A tryptophan on one strand of the target, an ArsR family transcriptional regulator, offers a broad aromatic surface to the nanobody designed against it. Every structure and outcome here is a computer prediction, not a laboratory measurement.

Target: MEKEVKVLKALAHPIRLKIIKKLSHGELCVCKLSEDVEFTQSNLSQHLRILKDAEILKARKEGMWTYYSITNNKILDIISMIENLK

Starting nanobody: DVQLVESGGGSVQAGGSLRLSCAASGRTFSNMVMAWFRQAPGKEREFVVAIDVDGGSTSYADSVKGRFTISVDNAKDTVYLQMNSLKPEDTAVYYCAAGDMGGDPDDPFKYWGLGTQVTVSS

Co-folded model of the target and the binder:
Amino acid sequence: MEKEVKVLKALAHPIRLKIIKKLSHGELCVCKLSEDVEFTQSNLSQHLRILKDAEILKARKEGMWTYYSITNNKILDIISMIENLK
Amino acid sequence: DVQLVESGGGSVQAGGSLRLSCAASGRTFSNMVMAWFRQAPGKEREFVVAIDVDGGSTSYADSVKGRFTISVDNAKDTVYLQMNSLKPEDTAVYYCAAGDMGGDPDDPFKYWGLGTQVTVSS
């Protein structure tokens, strides 16, 4: 259960949910993620590290930038189910 | 710690040129990334261009490639944005941003200027 708890803890932050949703349309560099004022006013690198450590995101380096993408799109289904618990 | 002051904004006709400056104080440029972002009224902030000050590597948004050029004057701790072939869509407040690339490549832009207005009329 440690992996499942780690994933749930990583999802339990509004900024991290927003990051995941921004990445739902594909891979983005840190340059593009920095367009969001909420991300640059928070500790973006710490949030990305938490999401990467939980294996929700994966990273690759190209040129100046690290690019982030969703490891398994099932995470989006989980978030949608939570939103639908109205 | 680092203070960024933009200058060089103004009004210009479409097809014209402007050069923006961003002067940094509080530390030397070593191990820094310097960038320009812009925000048009009612729109979200947009990445424009960045430069790795030490290595000279650049990254341009697709919307400005071939029209905008970033450069550095290390003697003045100043970054320039040469904007050519300006379009009304380039109208925005332009913000200088900076971060430390020497340690963590995920370290986002921590320092931001107050911005300079660029207006391009048709």

Numbering runs sequentially along each chain, with no antibody scheme. The tryptophan is target W65, and binder F47, A50, S59 and F109 lie against it. Nearby, the nanobody's framework meets target S34, E35 and T40, while CDR3 reaches target L44, S45 and R49. Each round makes replacements in the template, the best design so far.

The S59P/F109H variant is predicted to bind far less avidly than the template. Binder S59, in CDR2, hydrogen-bonds to target W65, and F109, in CDR3, rests against target S34 and W65. Proline has no hydroxyl and histidine is more polar than phenylalanine, so either could explain why the variant has no reliable pose.

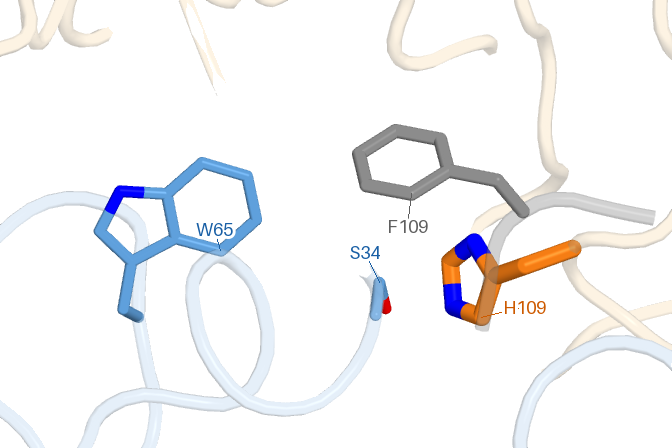
F109H overlaid on the earlier pose near target S34 and W65, with the old side chain gray, the new one orange and target residues blue. In every panel, a dashed line is a polar contact in that particular model; some don't hold up in repeat predictions, and the text doesn't count them.

For D107S/P108K, the predicted outcome is a large loss. In CDR3, D107 only grazes target S45, but P108 sits against L44. The variant cannot be placed with confidence, perhaps because lysine brings a charge to that nonpolar spot.

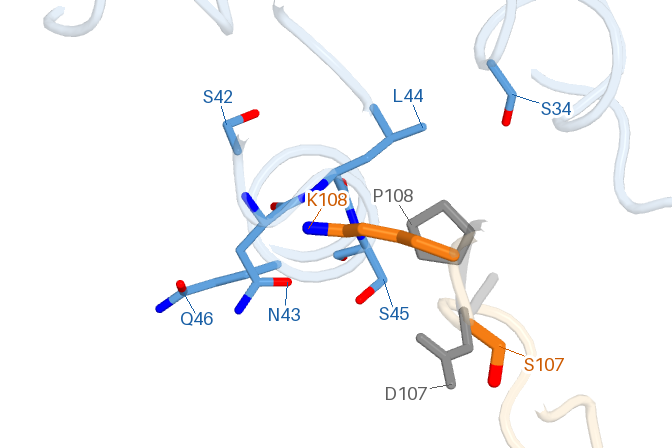
P108K and D107S overlaid on the earlier pose near target L44 and S45.

Next is D104N/P108V, and the computed verdict is an improved binder. Binder N104 gives up the salt bridge to target R49, which binder D106 takes over while leaving target Y68. V108 keeps target L44 and adds V30 and S45, suggesting that a branched nonpolar side chain fills this patch better. The backbone of binder M101 also gains a hydrogen bond to target K61, while binder E44 loses its salt bridge to target K22. Both replacements enter the template, and neither can claim the gain alone.

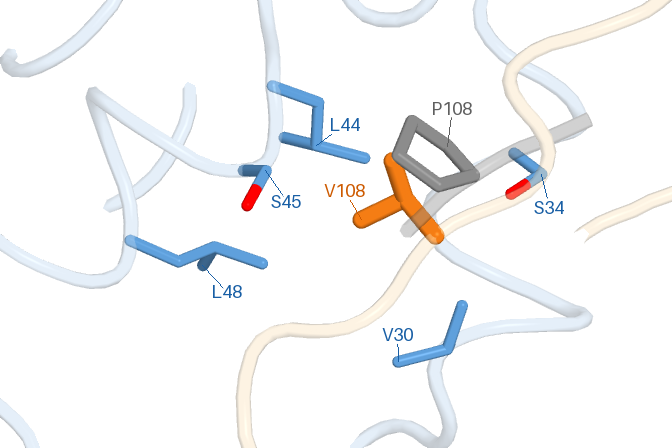
P108V beside target V30, L44 and S45.

My read on the prediction for S59E/D106Q is a large loss in affinity. Binder E59 still hydrogen-bonds to target W65 but leaves M64, and neutral Q106 forfeits the salt bridge to target R49, merely brushing S45. Both losses may contribute.

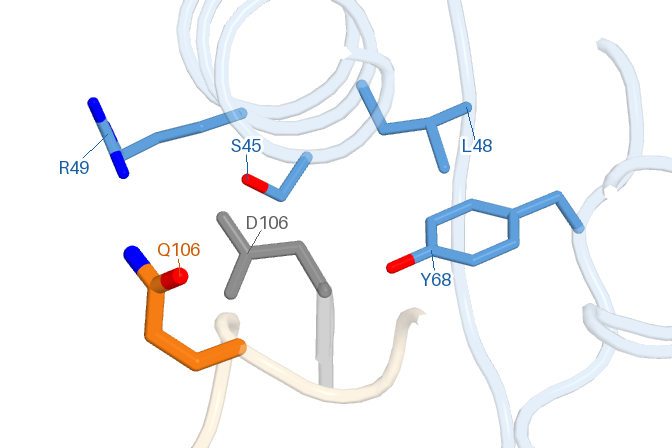
D106Q near target S45 and R49.

With A50W/D106E, modelled binding suffers badly. No dependable pose emerges. Glutamate keeps the charge that faces target R49, so the likelier culprit is tryptophan, crowding the space where little A50 of CDR2 meets target W65.

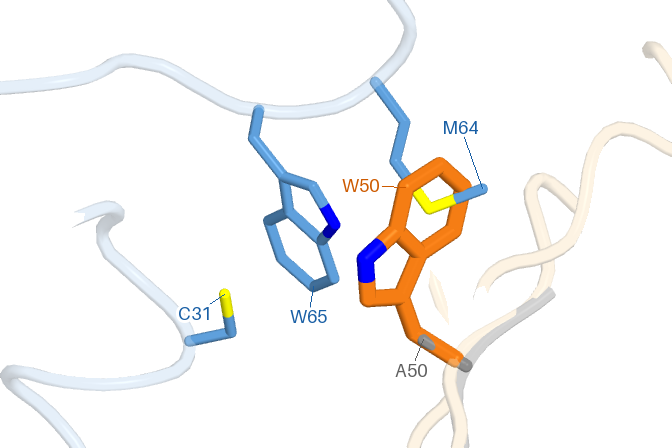
A50W overlaid on the earlier pose near target C31, M64 and W65.

Consider S57R/F109L, which is predicted to hurt binding. In CDR2, position 57 trades a faint touch on target M64 for contact with G63. Binder L109 still meets target W65, but S59 no longer packs there. Leucine may support this cluster less well than an aromatic ring.

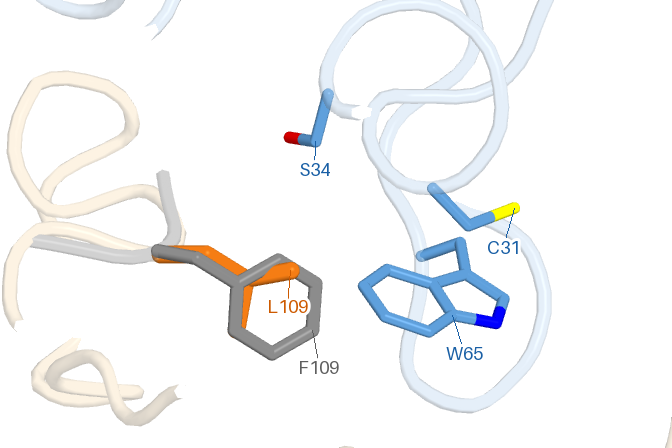
F109L beside target S34 and W65.

The D106L/D107P variant is expected to bind less avidly than the template. Binder L106 exchanges the salt bridge to target R49 for packing on L48, K52 and Y68, and P107 makes only glancing contacts. The new packing may not repay the lost charge pair, or proline may constrain the loop awkwardly.

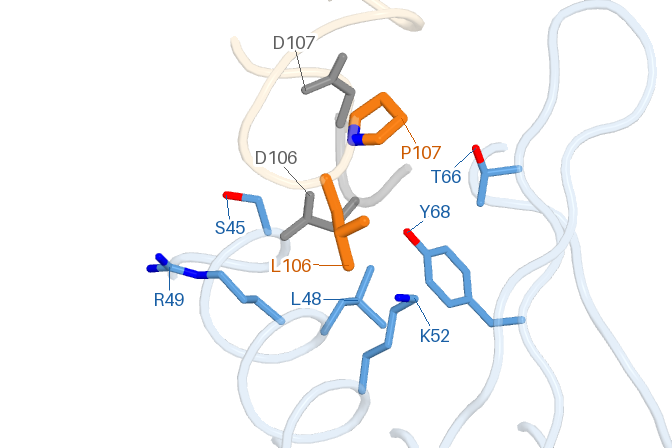
D106L and D107P near target L48, R49, K52 and Y68.

For T58D/D107Y, the computed outcome is a loss. CDR2 position 58 skims target M64 before and after. Binder Y107 reaches target W65, but binder M101 loses its backbone hydrogen bond to target K61, so the added ring may unsettle CDR3.

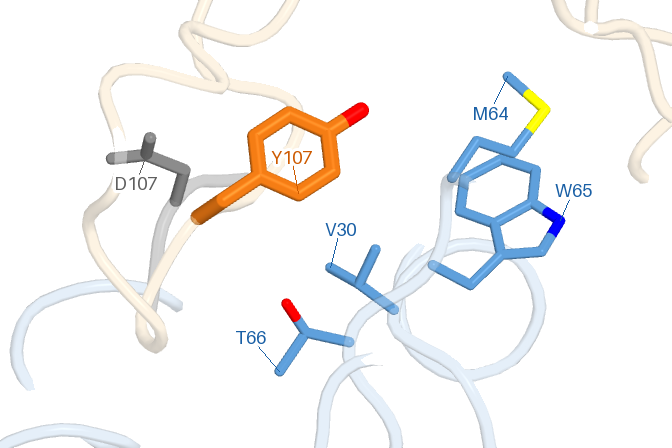
D107Y near target V30 and W65.

On S59Y/F109I, the predicted verdict is a severely impaired binder. Binder Y59 stays against target W65 but loses serine's hydrogen bond and its contact with M64. Binder I109 touches target S34 and W65, while V108 leaves target L44. New contacts from binder M101 to target M64 and binder D106 to target Y68 apparently cannot compensate.

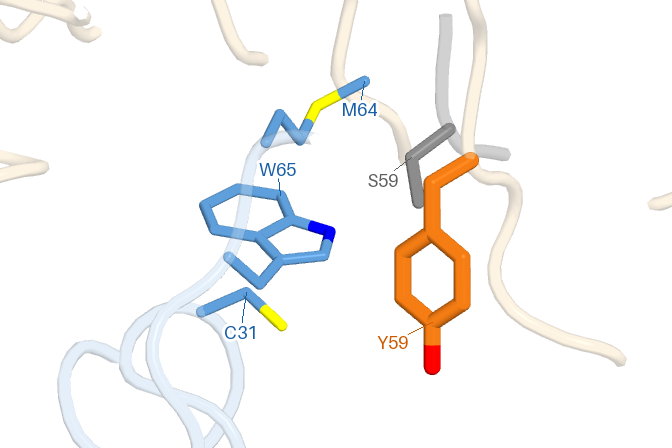
S59Y beside target M64 and W65.

I read I51W/N104G as a large predicted drop in affinity. Binder I51, in CDR2, hardly meets target M64, and neither new residue holds a steady contact, so the contacts do not explain this result. A bulky tryptophan or a flexible glycine might disturb the nanobody's own loops.

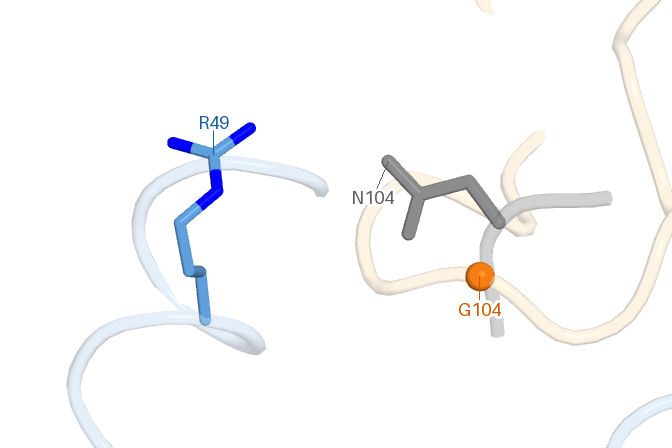
N104G near target R49.

With V33S/F109Y, computed binding suffers greatly. Binder V33, in CDR1, lies against target M64 and W65, and F109 also meets W65. The variant has no trustworthy pose, possibly because both replacements bring hydroxyls into a largely nonpolar cluster.

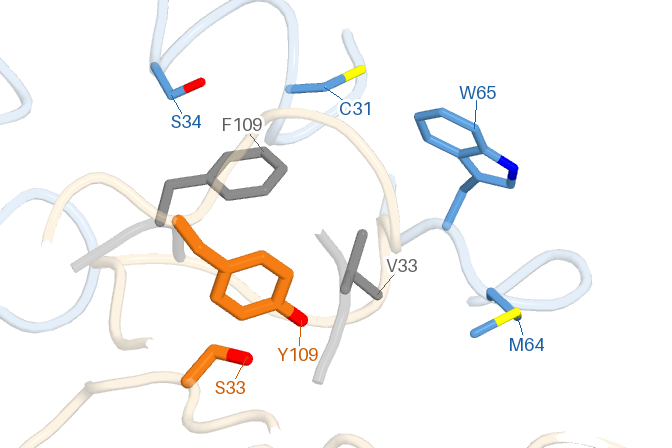
F109Y and V33S near target M64 and W65.

Take P105K/D106I, which is predicted to hurt binding a great deal. In the template, the backbone of binder P105 hydrogen-bonds to target T66, and D106 pairs with target R49. The variant finds no convincing pose. Losing proline's rigidity, the salt bridge or both could be responsible.

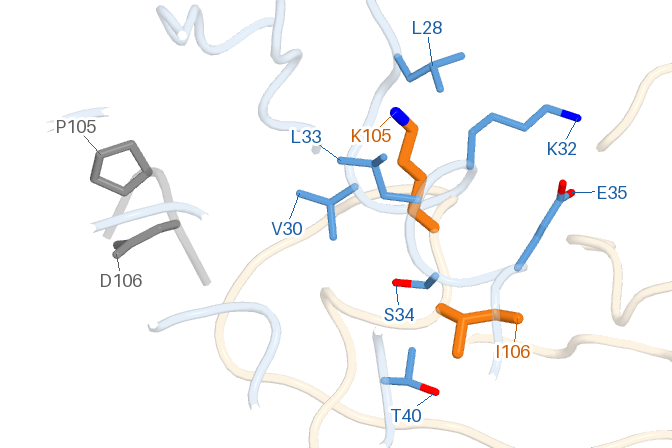
P105K and D106I overlaid on the earlier pose, with target V30, S34, E35 and T40 among the residues drawn.

The S57E/G99M variant is predicted to bind more avidly than the template. Binder G99, in CDR3, has no steady contact, whereas M99 reaches target V30 and W65, plausibly filling an empty nonpolar space. Binder E57 settles against target M64, although M101 loses its hydrogen bond to target K61. The pair joins the template, where binder D106 now forms salt bridges with target R49 and K52.

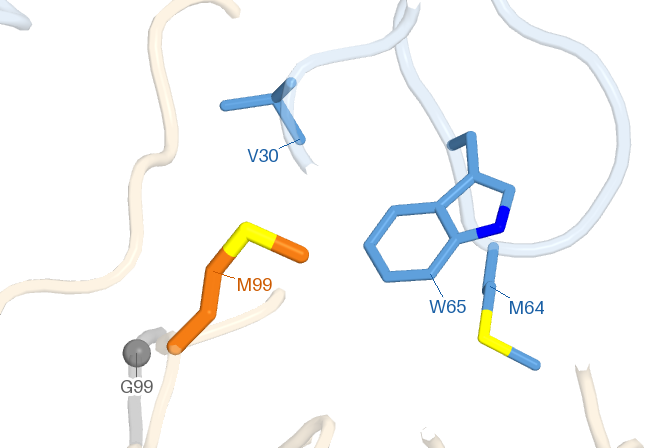
G99M beside target V30, M64 and W65.

For I51M/D106Y, the predicted outcome is a wash, and the template stays. Binder M51 only grazes target M64, as isoleucine does. Y106 drops the salt bridges but keeps a backbone hydrogen bond to target S45 and spreads over L48, R49 and K52. Packing may be standing in for charge, helped by a new hydrogen bond from binder E57 to the target M64 backbone and the return of binder E44's salt bridge to target K22.

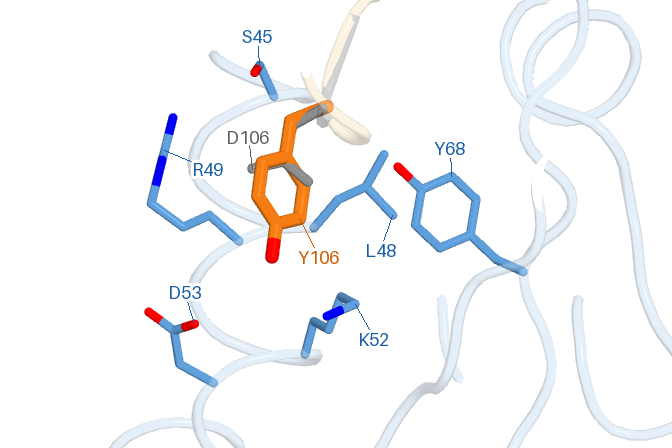
D106Y near target S45, L48, R49 and K52.

On D106Y/V108R, the computed verdict is an impaired binder. Binder Y106 sits much as before, adding target Y68. R108 keeps only target L44, abandoning valine's contacts with V30 and S45. Since the previous round tolerates Y106, the long, charged arginine is the likelier cause.

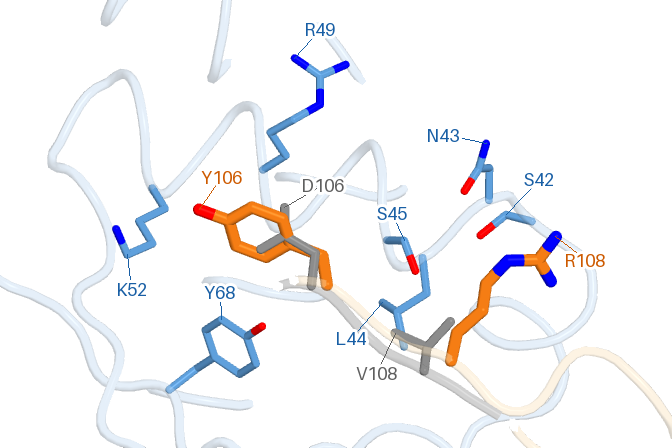
D106Y and V108R near target L44, S45, R49 and K52.

My read on N104M/D106N is no real difference in predicted affinity, so the template stands. Binder position 104 goes from faint contact to nothing steady. N106 loses the salt bridges but still lies against target R49 and hydrogen-bonds to the target at S45, through its backbone, and at Y68. This template appears not to need an acid at 106.

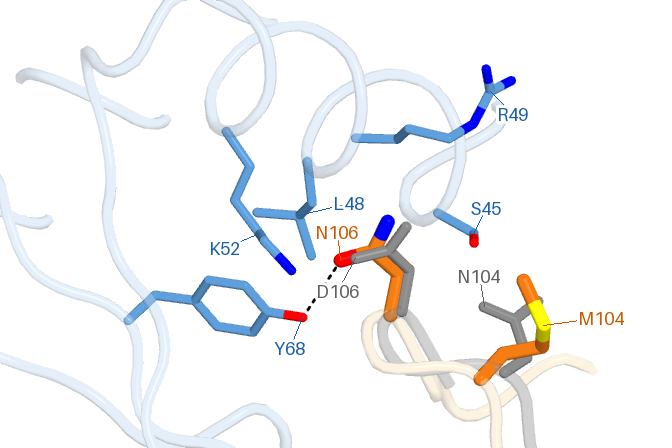
D106N and N104M near target S45, R49 and Y68.

With D106I/D107R, modelled binding improves, and both replacements are kept. Binder I106 swaps the salt bridges for packing on target S45, L48 and R49, whose long side chain offers nonpolar surface too. R107 sits near the like charge of target K61, and binder V33 slips off target W65, so the contacts explain the gain only partly. D106I also appears in a large loss alongside P105K, which suggests that its partner or the older template matters there.

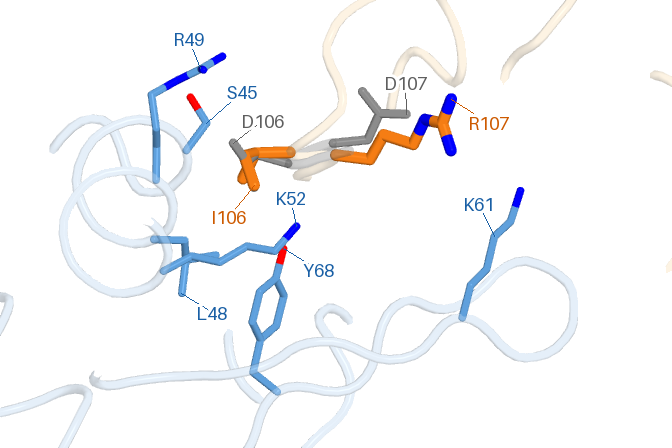
D106I and D107R near target S45, L48, R49 and K61.

The best design overall carries S57E/G99M/D104N/D106I/D107R/P108V. It has a confidently modelled interface and is predicted to bind far better than the start.

Final nanobody: DVQLVESGGGSVQAGGSLRLSCAASGRTFSNMVMAWFRQAPGKEREFVVAIDVDGGETSYADSVKGRFTISVDNAKDTVYLQMNSLKPEDTAVYYCAAMDMGGNPIRVFKYWGLGTQVTVSS

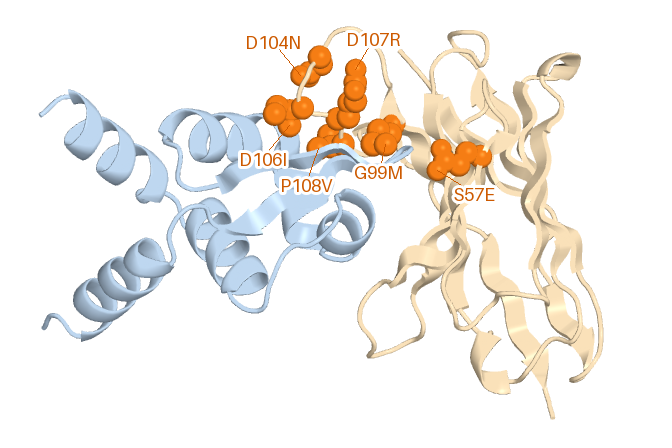
The final complex, with the target pale blue, the binder pale orange and the changed side chains as orange spheres.

The predictions favor a binder that closely surrounds target W65, with a small A50, a hydrogen-bonding S59, aromatic F47 and F109, and a flexible nonpolar M99. Binder V33, E57 and M101 cover the neighboring target M64. Framework F37, R45, F47 and W112, never varied here, hold the target surface around S34, E35 and T40.

In CDR3, the predictions favor a compact nonpolar residue such as valine at 108, facing target V30 and L44. Position 106 is more permissive: aspartate can pair with target R49, but the best design packs isoleucine against target S45, L48 and R49. The predictions argue against long positive side chains at 108, bulk at 50 or 51, and replacing S59, P105 or F109, though each warning rests on paired replacements and remains an inference.